Designing a minibinder for a Listeria WXG100 protein

The target is a WXG100 family type VII secretion target from Listeria.

Target sequence: MANGTNINTTEVTQKTQAIVTSLMQNQNKMLSDYNNMKNQFIESEGEFKEKFLQQMGEEQRSLESTIKLLIRVAKFIEESTTSYQETDKKIGQMYEKRRK

Starting binder: LRFLLDLLERIISVDEEFFREPSKDDPAYREALKIRARYRLFILDVIVELFGDPDPEFERRERELRARLEEIINS

Computed backbone of the complex, before any changes:
Amino acid sequence: MANGTNINTTEVTQKTQAIVTSLMQNQNKMLSDYNNMKNQFIESEGEFKEKFLQQMGEEQRSLESTIKLLIRVAKFIEESTTSYQETDKKIGQMYEKRRK
Amino acid sequence: LRFLLDLLERIISVDEEFFREPSKDDPAYREALKIRARYRLFILDVIVELFGDPDPEFERRERELRARLEEIINS
């Protein structure tokens, strides 16, 4: 039972690193795109424009929080995968001390 | 995980209502909706890639969300 983790570990690490890079790049681009969109509607008038801008701002904040969460999840997966190969006999069980 | 899909589904439903408003025919609003949809699709893709398709209900909701987002993007 010696090798399944090793092969999967390399593929998982490469995949999660690409995901983190993509999330960080899109986080910055999203900020720019949403700001540009907001500026494009400054000249618009009416109740529809106000609701559209309000929803867009709420969405932006929600998406930013989601991206940050996904980055943490991806990094956790990467770290857990790497640690798996080294935790042959003892670690694993930190007794979930992070909950304290 | 289901919480993230619930959030995306609710937000998309609100956008679809805006698509039906007469003022959404303004090209600027339509393009903005497409940009917003592309970011939601990006998030959905990341969720699928990180978590896979853990059960049939998740897979069904993911397909529905993806189809709705792609409809907006391609409109």

All structures and changes in binding described here are computed predictions, not laboratory measurements.

1. What happens with the binder swaps F18M, A28N and V46Y? F18 lies against the target's F48, F52 and Q55, A28 against its F41, and V46 against its L23 and L70. The combination is computed to be strongly unfavorable, and no reliable complex emerges. Tyrosine may crowd valine's space, though any of the swaps could be responsible.

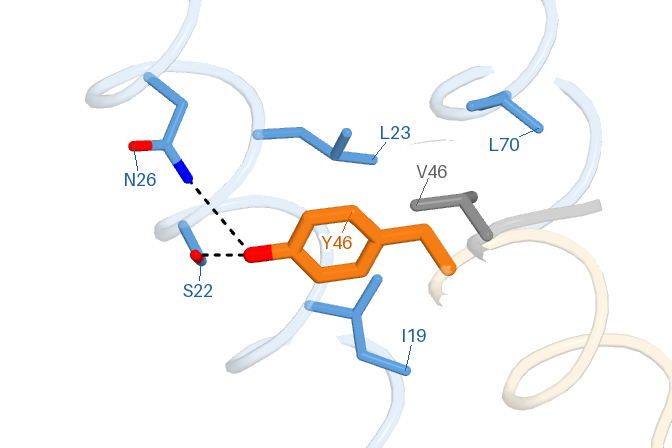
V46Y near target L23 and L70, with the old side chain gray, the new one orange and target residues blue. These views use one predicted model apiece and draw its polar contacts as dashes; the discussion ignores those that don't recur across predictions.

2. How do F18W, S23G and A28L fare? The old side chains meet the target's aromatic patch of F41, F48 and F52. These swaps are computed to be unfavorable. W18 adds target K51 and a hydrogen bond to Q55, L28 adds Q40, and G23 only grazes F48. The mostly richer contacts do not explain the decline.

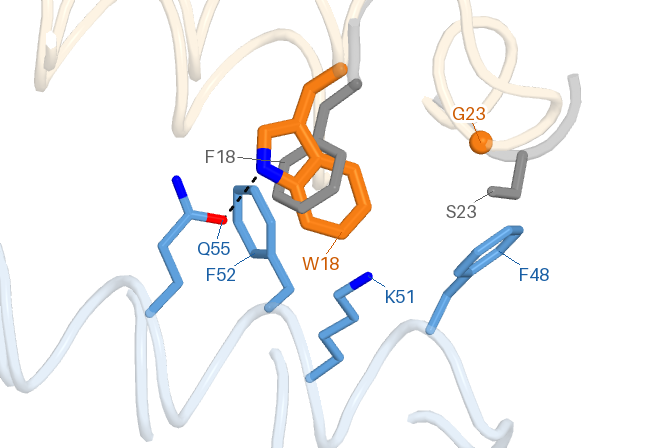
F18W and S23G with target F48, K51, F52 and Q55.

3. What about R40N with E49D? On the binder's second helix, R40 forms a salt bridge with target E59, while E49 touches target K15 and I19. The pair is computed to be unfavorable. N40 loses the bridge and hardly reaches target L63, and D49 keeps only K15. Both shorter side chains probably give up contact without replacing it.

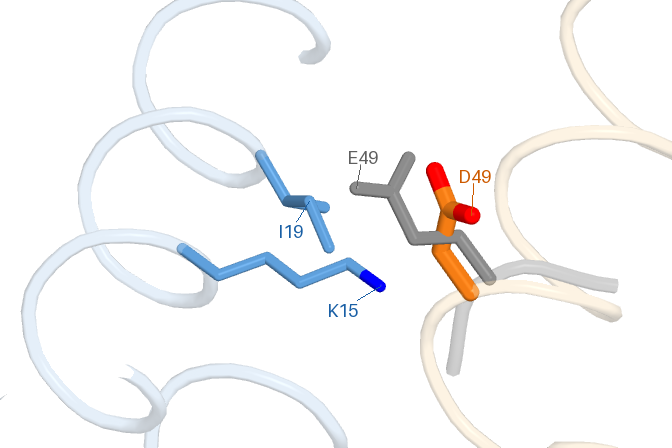
E49D beside target K15 and I19.

4. What follows from I11V, Y29K and F42R? I11 brushes target S62, Y29 rests on target F41, F48 and F52, and F42 covers target S22, L23 and N26. The result is computed to be strongly unfavorable, with no dependable binding arrangement. Replacing two packed rings with charges is a plausible cause.

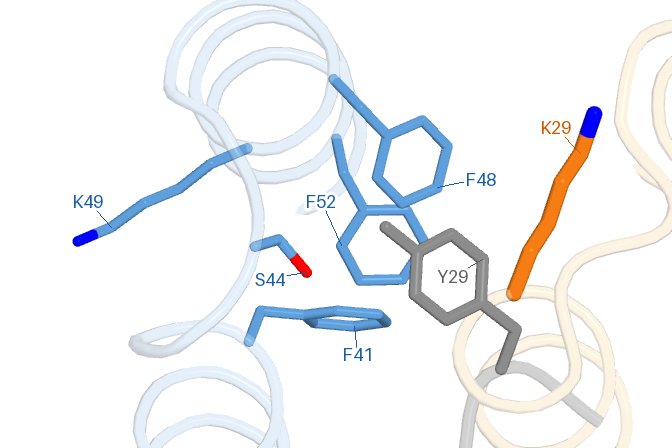
Y29K with target F41, F48 and F52.

5. And I43W with E49A? I43 sits against target I67 and L70, and E49 against target K15 and I19. Together they are computed to be strongly unfavorable. The model cannot place the binder with confidence. Tryptophan may be too bulky here, although alanine's shorter reach could also matter.

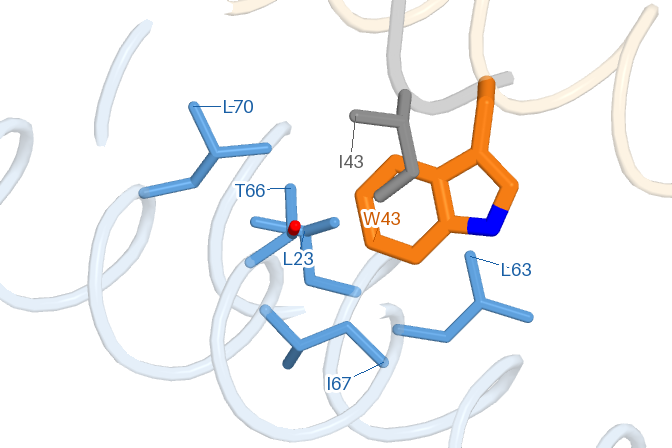
I43W among target L63, T66, I67 and L70.

6. What do L1M and I11Q do? L1 has no lasting target contact, and I11, on the first helix, skims target S62. This trial is computed to be favorable and becomes the parent, the design that further swaps build on. M1 stays free, while Q11 hydrogen-bonds to S62 and binder I43 gains target L63 and T66. An amide plausibly suits this polar spot.

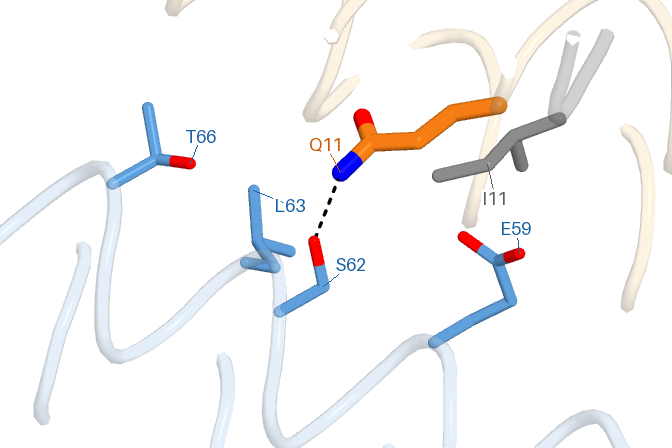
I11Q near target E59 and S62.

7. How does the parent respond to V14I, D25T and A28K? V14 lightly touches target Q55 and E59, D25 is a free loop residue, and A28 meets target F41. The set is computed to be favorable, and all three swaps carry forward. I14 settles against Q55, K28 spans target Q40 and F41, and T25 stays free. Added reach may help, though A28L also gained Q40 in an unfavorable trial.

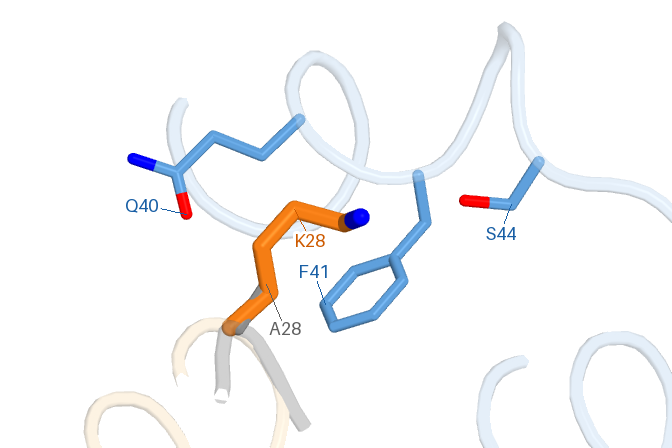
A28K with target Q40, F41 and S44.

8. What comes of P22I and Y39I? P22 touches target F48. Y39 lies on target M30, D33, Y34 and L63, hydrogen-bonding to D33 and the backbone of K29 and M30. The swaps are computed to be unfavorable. I22 keeps F48, but I39 loses D33 and the hydrogen bonds, making position 39 the likelier cause.

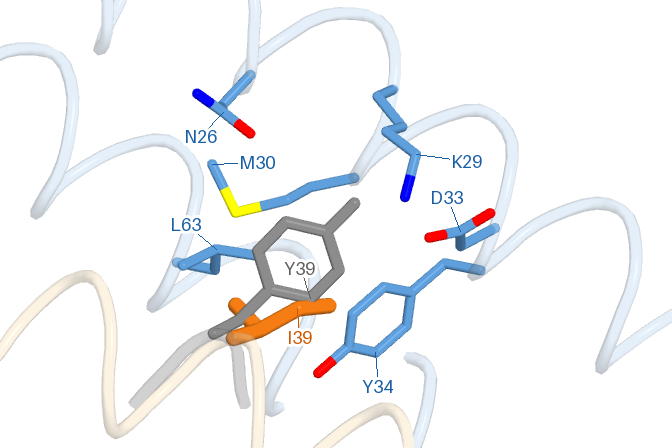
Y39I with target K29, M30, D33 and Y34.

9. What if the binder takes D15K, R40L and E59Q? R40 pairs with target E59, while the binder's D15 and its own E59 have no steady partner. The change is computed to be favorable and gives the new parent. K15 takes over the salt bridge to target E59, L40 packs against target L63, and Q59 stays free. Unlike trial 3, this replaces the bridge and adds hydrophobic contact, which may explain the difference.

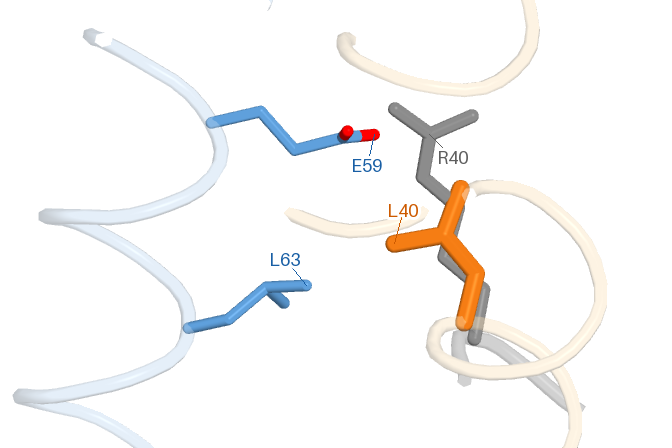
R40L with target E59 and L63.

10. Where do I35T, Y39I and P54D lead? I35 touches target M37, Y39 holds the target's K29 to Y34 stretch, and P54 makes no steady contact. This trial is computed to be strongly unfavorable. T35 shifts to target D33, I39 retains only M30, and D54 remains free. Weakening neighboring contacts on one helix probably compounds the cost.

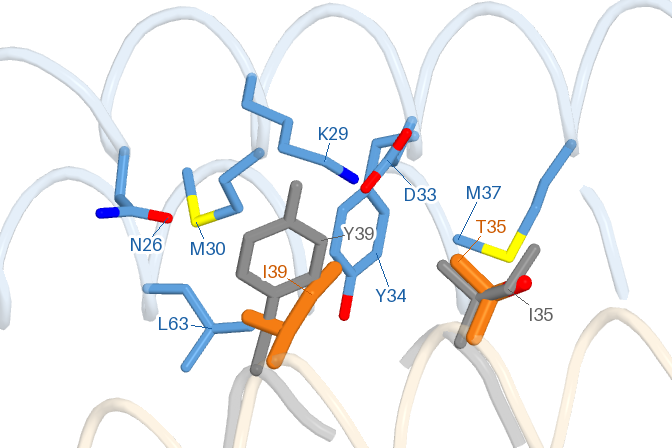
Y39I and I35T with target M30, D33, Y34 and M37.

11. What is the effect of K24R and A32S? K24 is a free loop residue, and A32 nestles among target M37, F41 and F52. The pair is computed to be about neutral, so the parent stays. R24 finds no partner, and S32 keeps all three contacts, presumably because serine is still small.

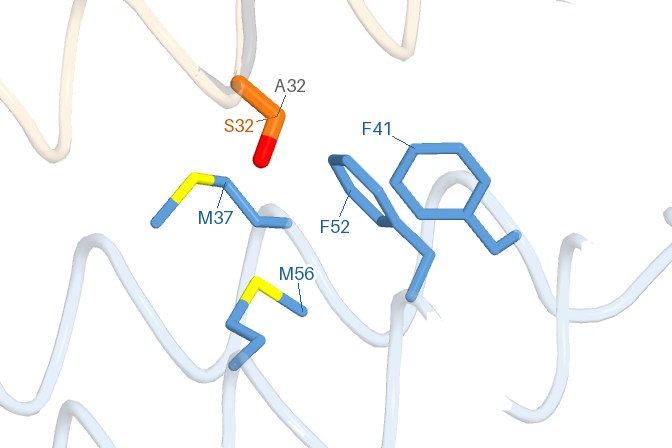
A32S among target M37, F41 and F52.

12. And if A32S comes with E62D? A32 has the same neighbors, while E62, on the binder's third helix, has no steady target contact. Again the outcome is computed to be neutral. S32 fits as before and D62 stays free, so the interface appears undisturbed.

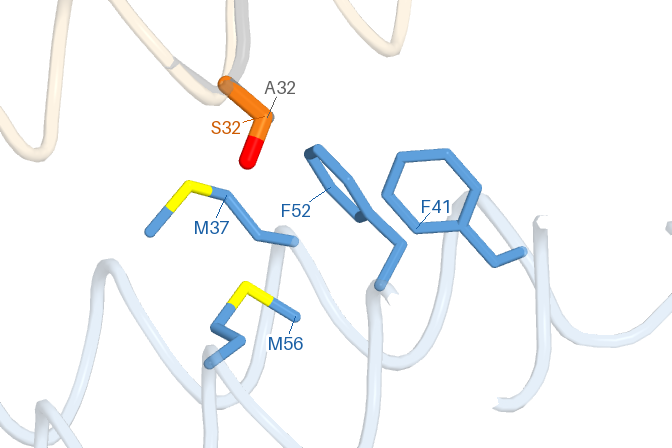
A32S beside target M37, F41, F52 and M56.

13. How about P22I, A32S and D45N? In this parent, only A32 of the three steadily touches the target, at M37, F41 and F52. The effect is computed to be negligible. I22 reaches target F48, S32 loses M37, and N45 stays free. Tolerance of P22I here points further toward Y39I as the cause in trial 8.

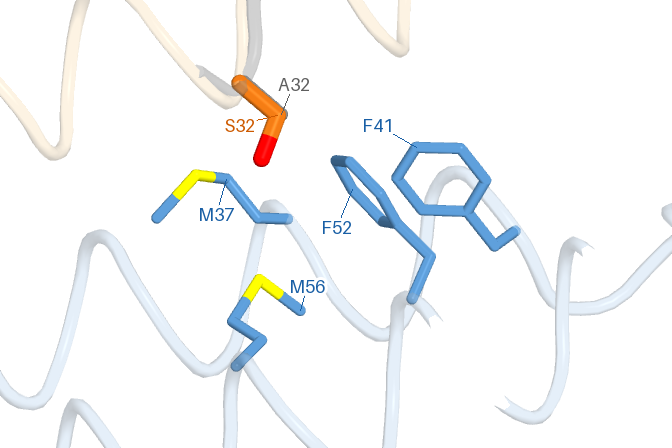
A32S with target M37, F41 and F52.

14. What do K24R, D55S and E71R bring? None of these binder positions has a lasting target contact. The trio is computed to be essentially neutral. R24 just brushes target F48 and the others remain free, so the altered charges likely lie too far away to matter.

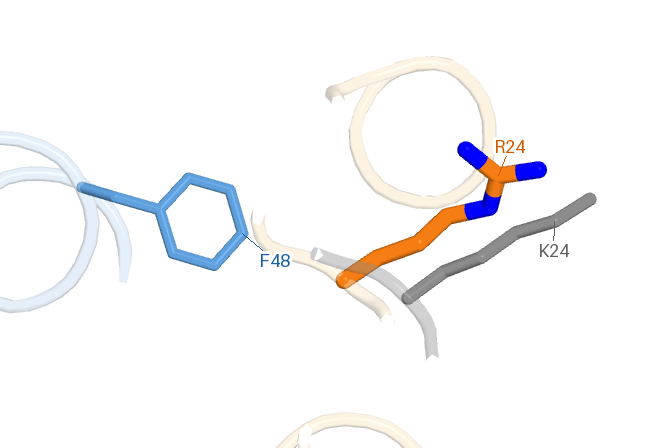
K24R near target F48.

15. What happens under R10K, D53N and E64D? R10 grazes target E58, while D53 and E64 lack steady partners. The design is computed to be about level with the parent. None of the new residues holds a contact, suggesting that the touch on E58 contributes little.

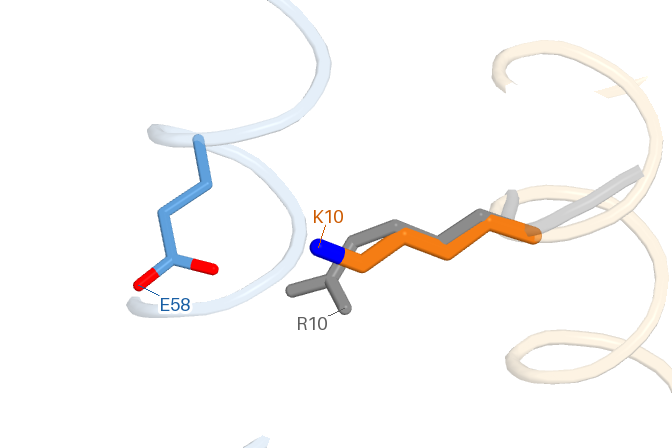
R10K near target E58.

16. How do I12L and Y39I compare with the parent? I12 has no steady target contact, while Y39 packs and hydrogen-bonds around target M30 and D33. They are computed to be strongly unfavorable. L12 stays free, I39 keeps only target M30 and Y34, and binder F18 and L33 slip off target F52. Y39I is the common thread in three setbacks, although never tested alone.

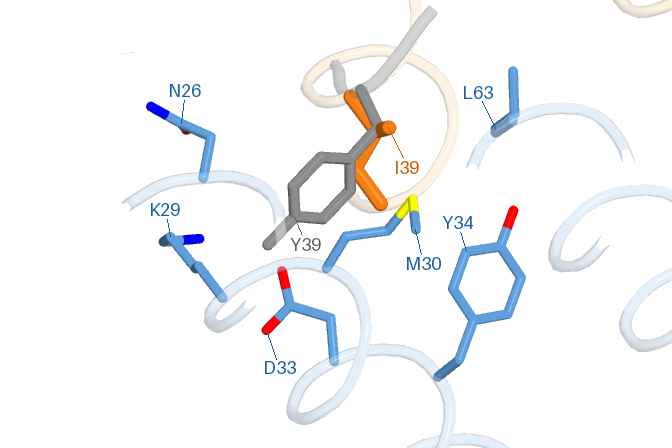
Y39I near target M30, D33 and Y34.

17. What results from L4S, F42H and E49R? L4 skims target T66, L69 and L70, F42 covers target S22, L23 and N26, and E49 meets target K15 and I19. The combination is computed to be unfavorable. S4 grazes only T66, H42 hydrogen-bonds to N26 but leaves S22 and L23, and R49 loses K15. Reduced packing and repulsion from that lysine may both contribute.

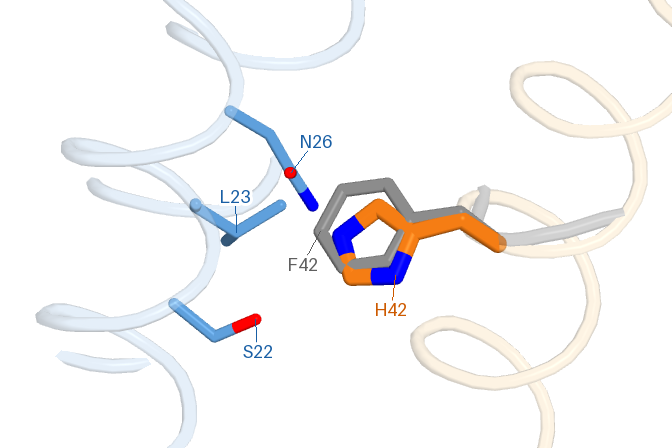
F42H with target S22, L23 and N26.

18. What about S23G, K28E and Y39F? S23 touches target F48, K28 lies on target F41 and hydrogen-bonds to S44, and Y39 hydrogen-bonds to target K29, M30 and D33. The swaps are computed to be roughly neutral and are not kept. G23 loses contact, E28 retains F41, and F39 packs against target K29, M30, D33 and Y34 without hydrogen bonds. Set beside Y39I, this suggests that the ring matters more than its hydroxyl.

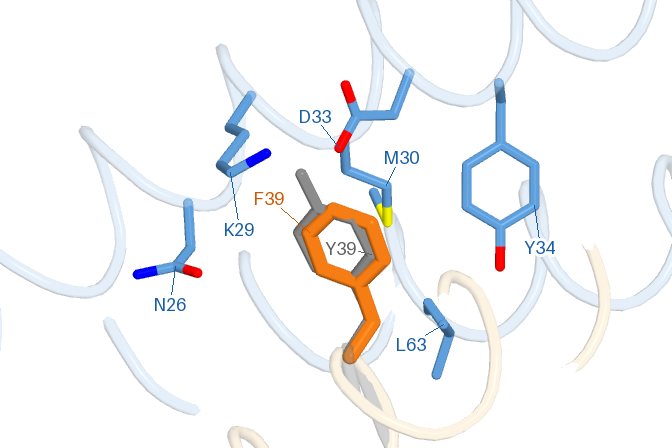
Y39F with target K29, M30, D33 and Y34.

The best design comes from trial 9 and carries L1M, I11Q, V14I, D15K, D25T, A28K, R40L and E59Q. Its predicted binding is far better than that of the starting binder.

Final binder: MRFLLDLLERQISIKEEFFREPSKTDPKYREALKIRARYLLFILDVIVELFGDPDPEFQRRERELRARLEEIINS

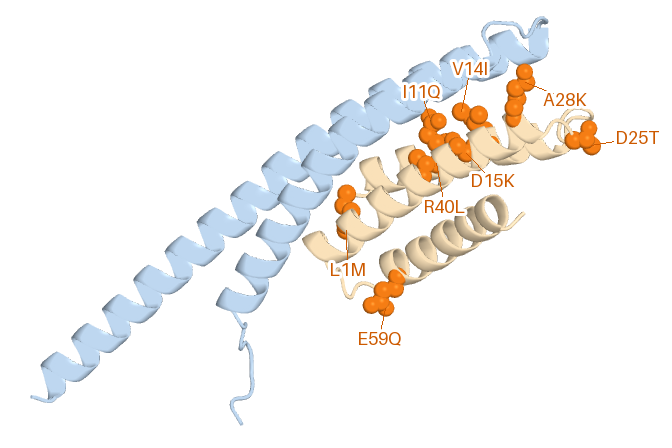
The final complex, with the target pale blue, the binder pale orange and side chains changed from the start as orange spheres.

What does this target want? The predictions favor a largely hydrophobic face on the binder's second helix, with an aromatic ring at 39 against target M30, D33 and Y34. The best design keeps binder F18 and Y29 on the target's F48 and F52, a small residue at 32 (serine also serves), and I35 on target M37. Farther along, binder F42, I43, V46 and L50 cover the surface around target L23 and L70.

The predictions also favor a positive partner for target E59, supplied by binder K15 and R36, together with leucine at 40 against target L63. Binder Q11, I14 and K28 arrive in favorable trials, though position 28 also tolerates glutamate. Every trial that replaces binder E49, beside target K15, fares worse.

Since swaps always come in groups, the cautions are inferences. The predictions argue against isoleucine at 39, large rings at 43 or 46, and charges in place of the rings at 29 and 42.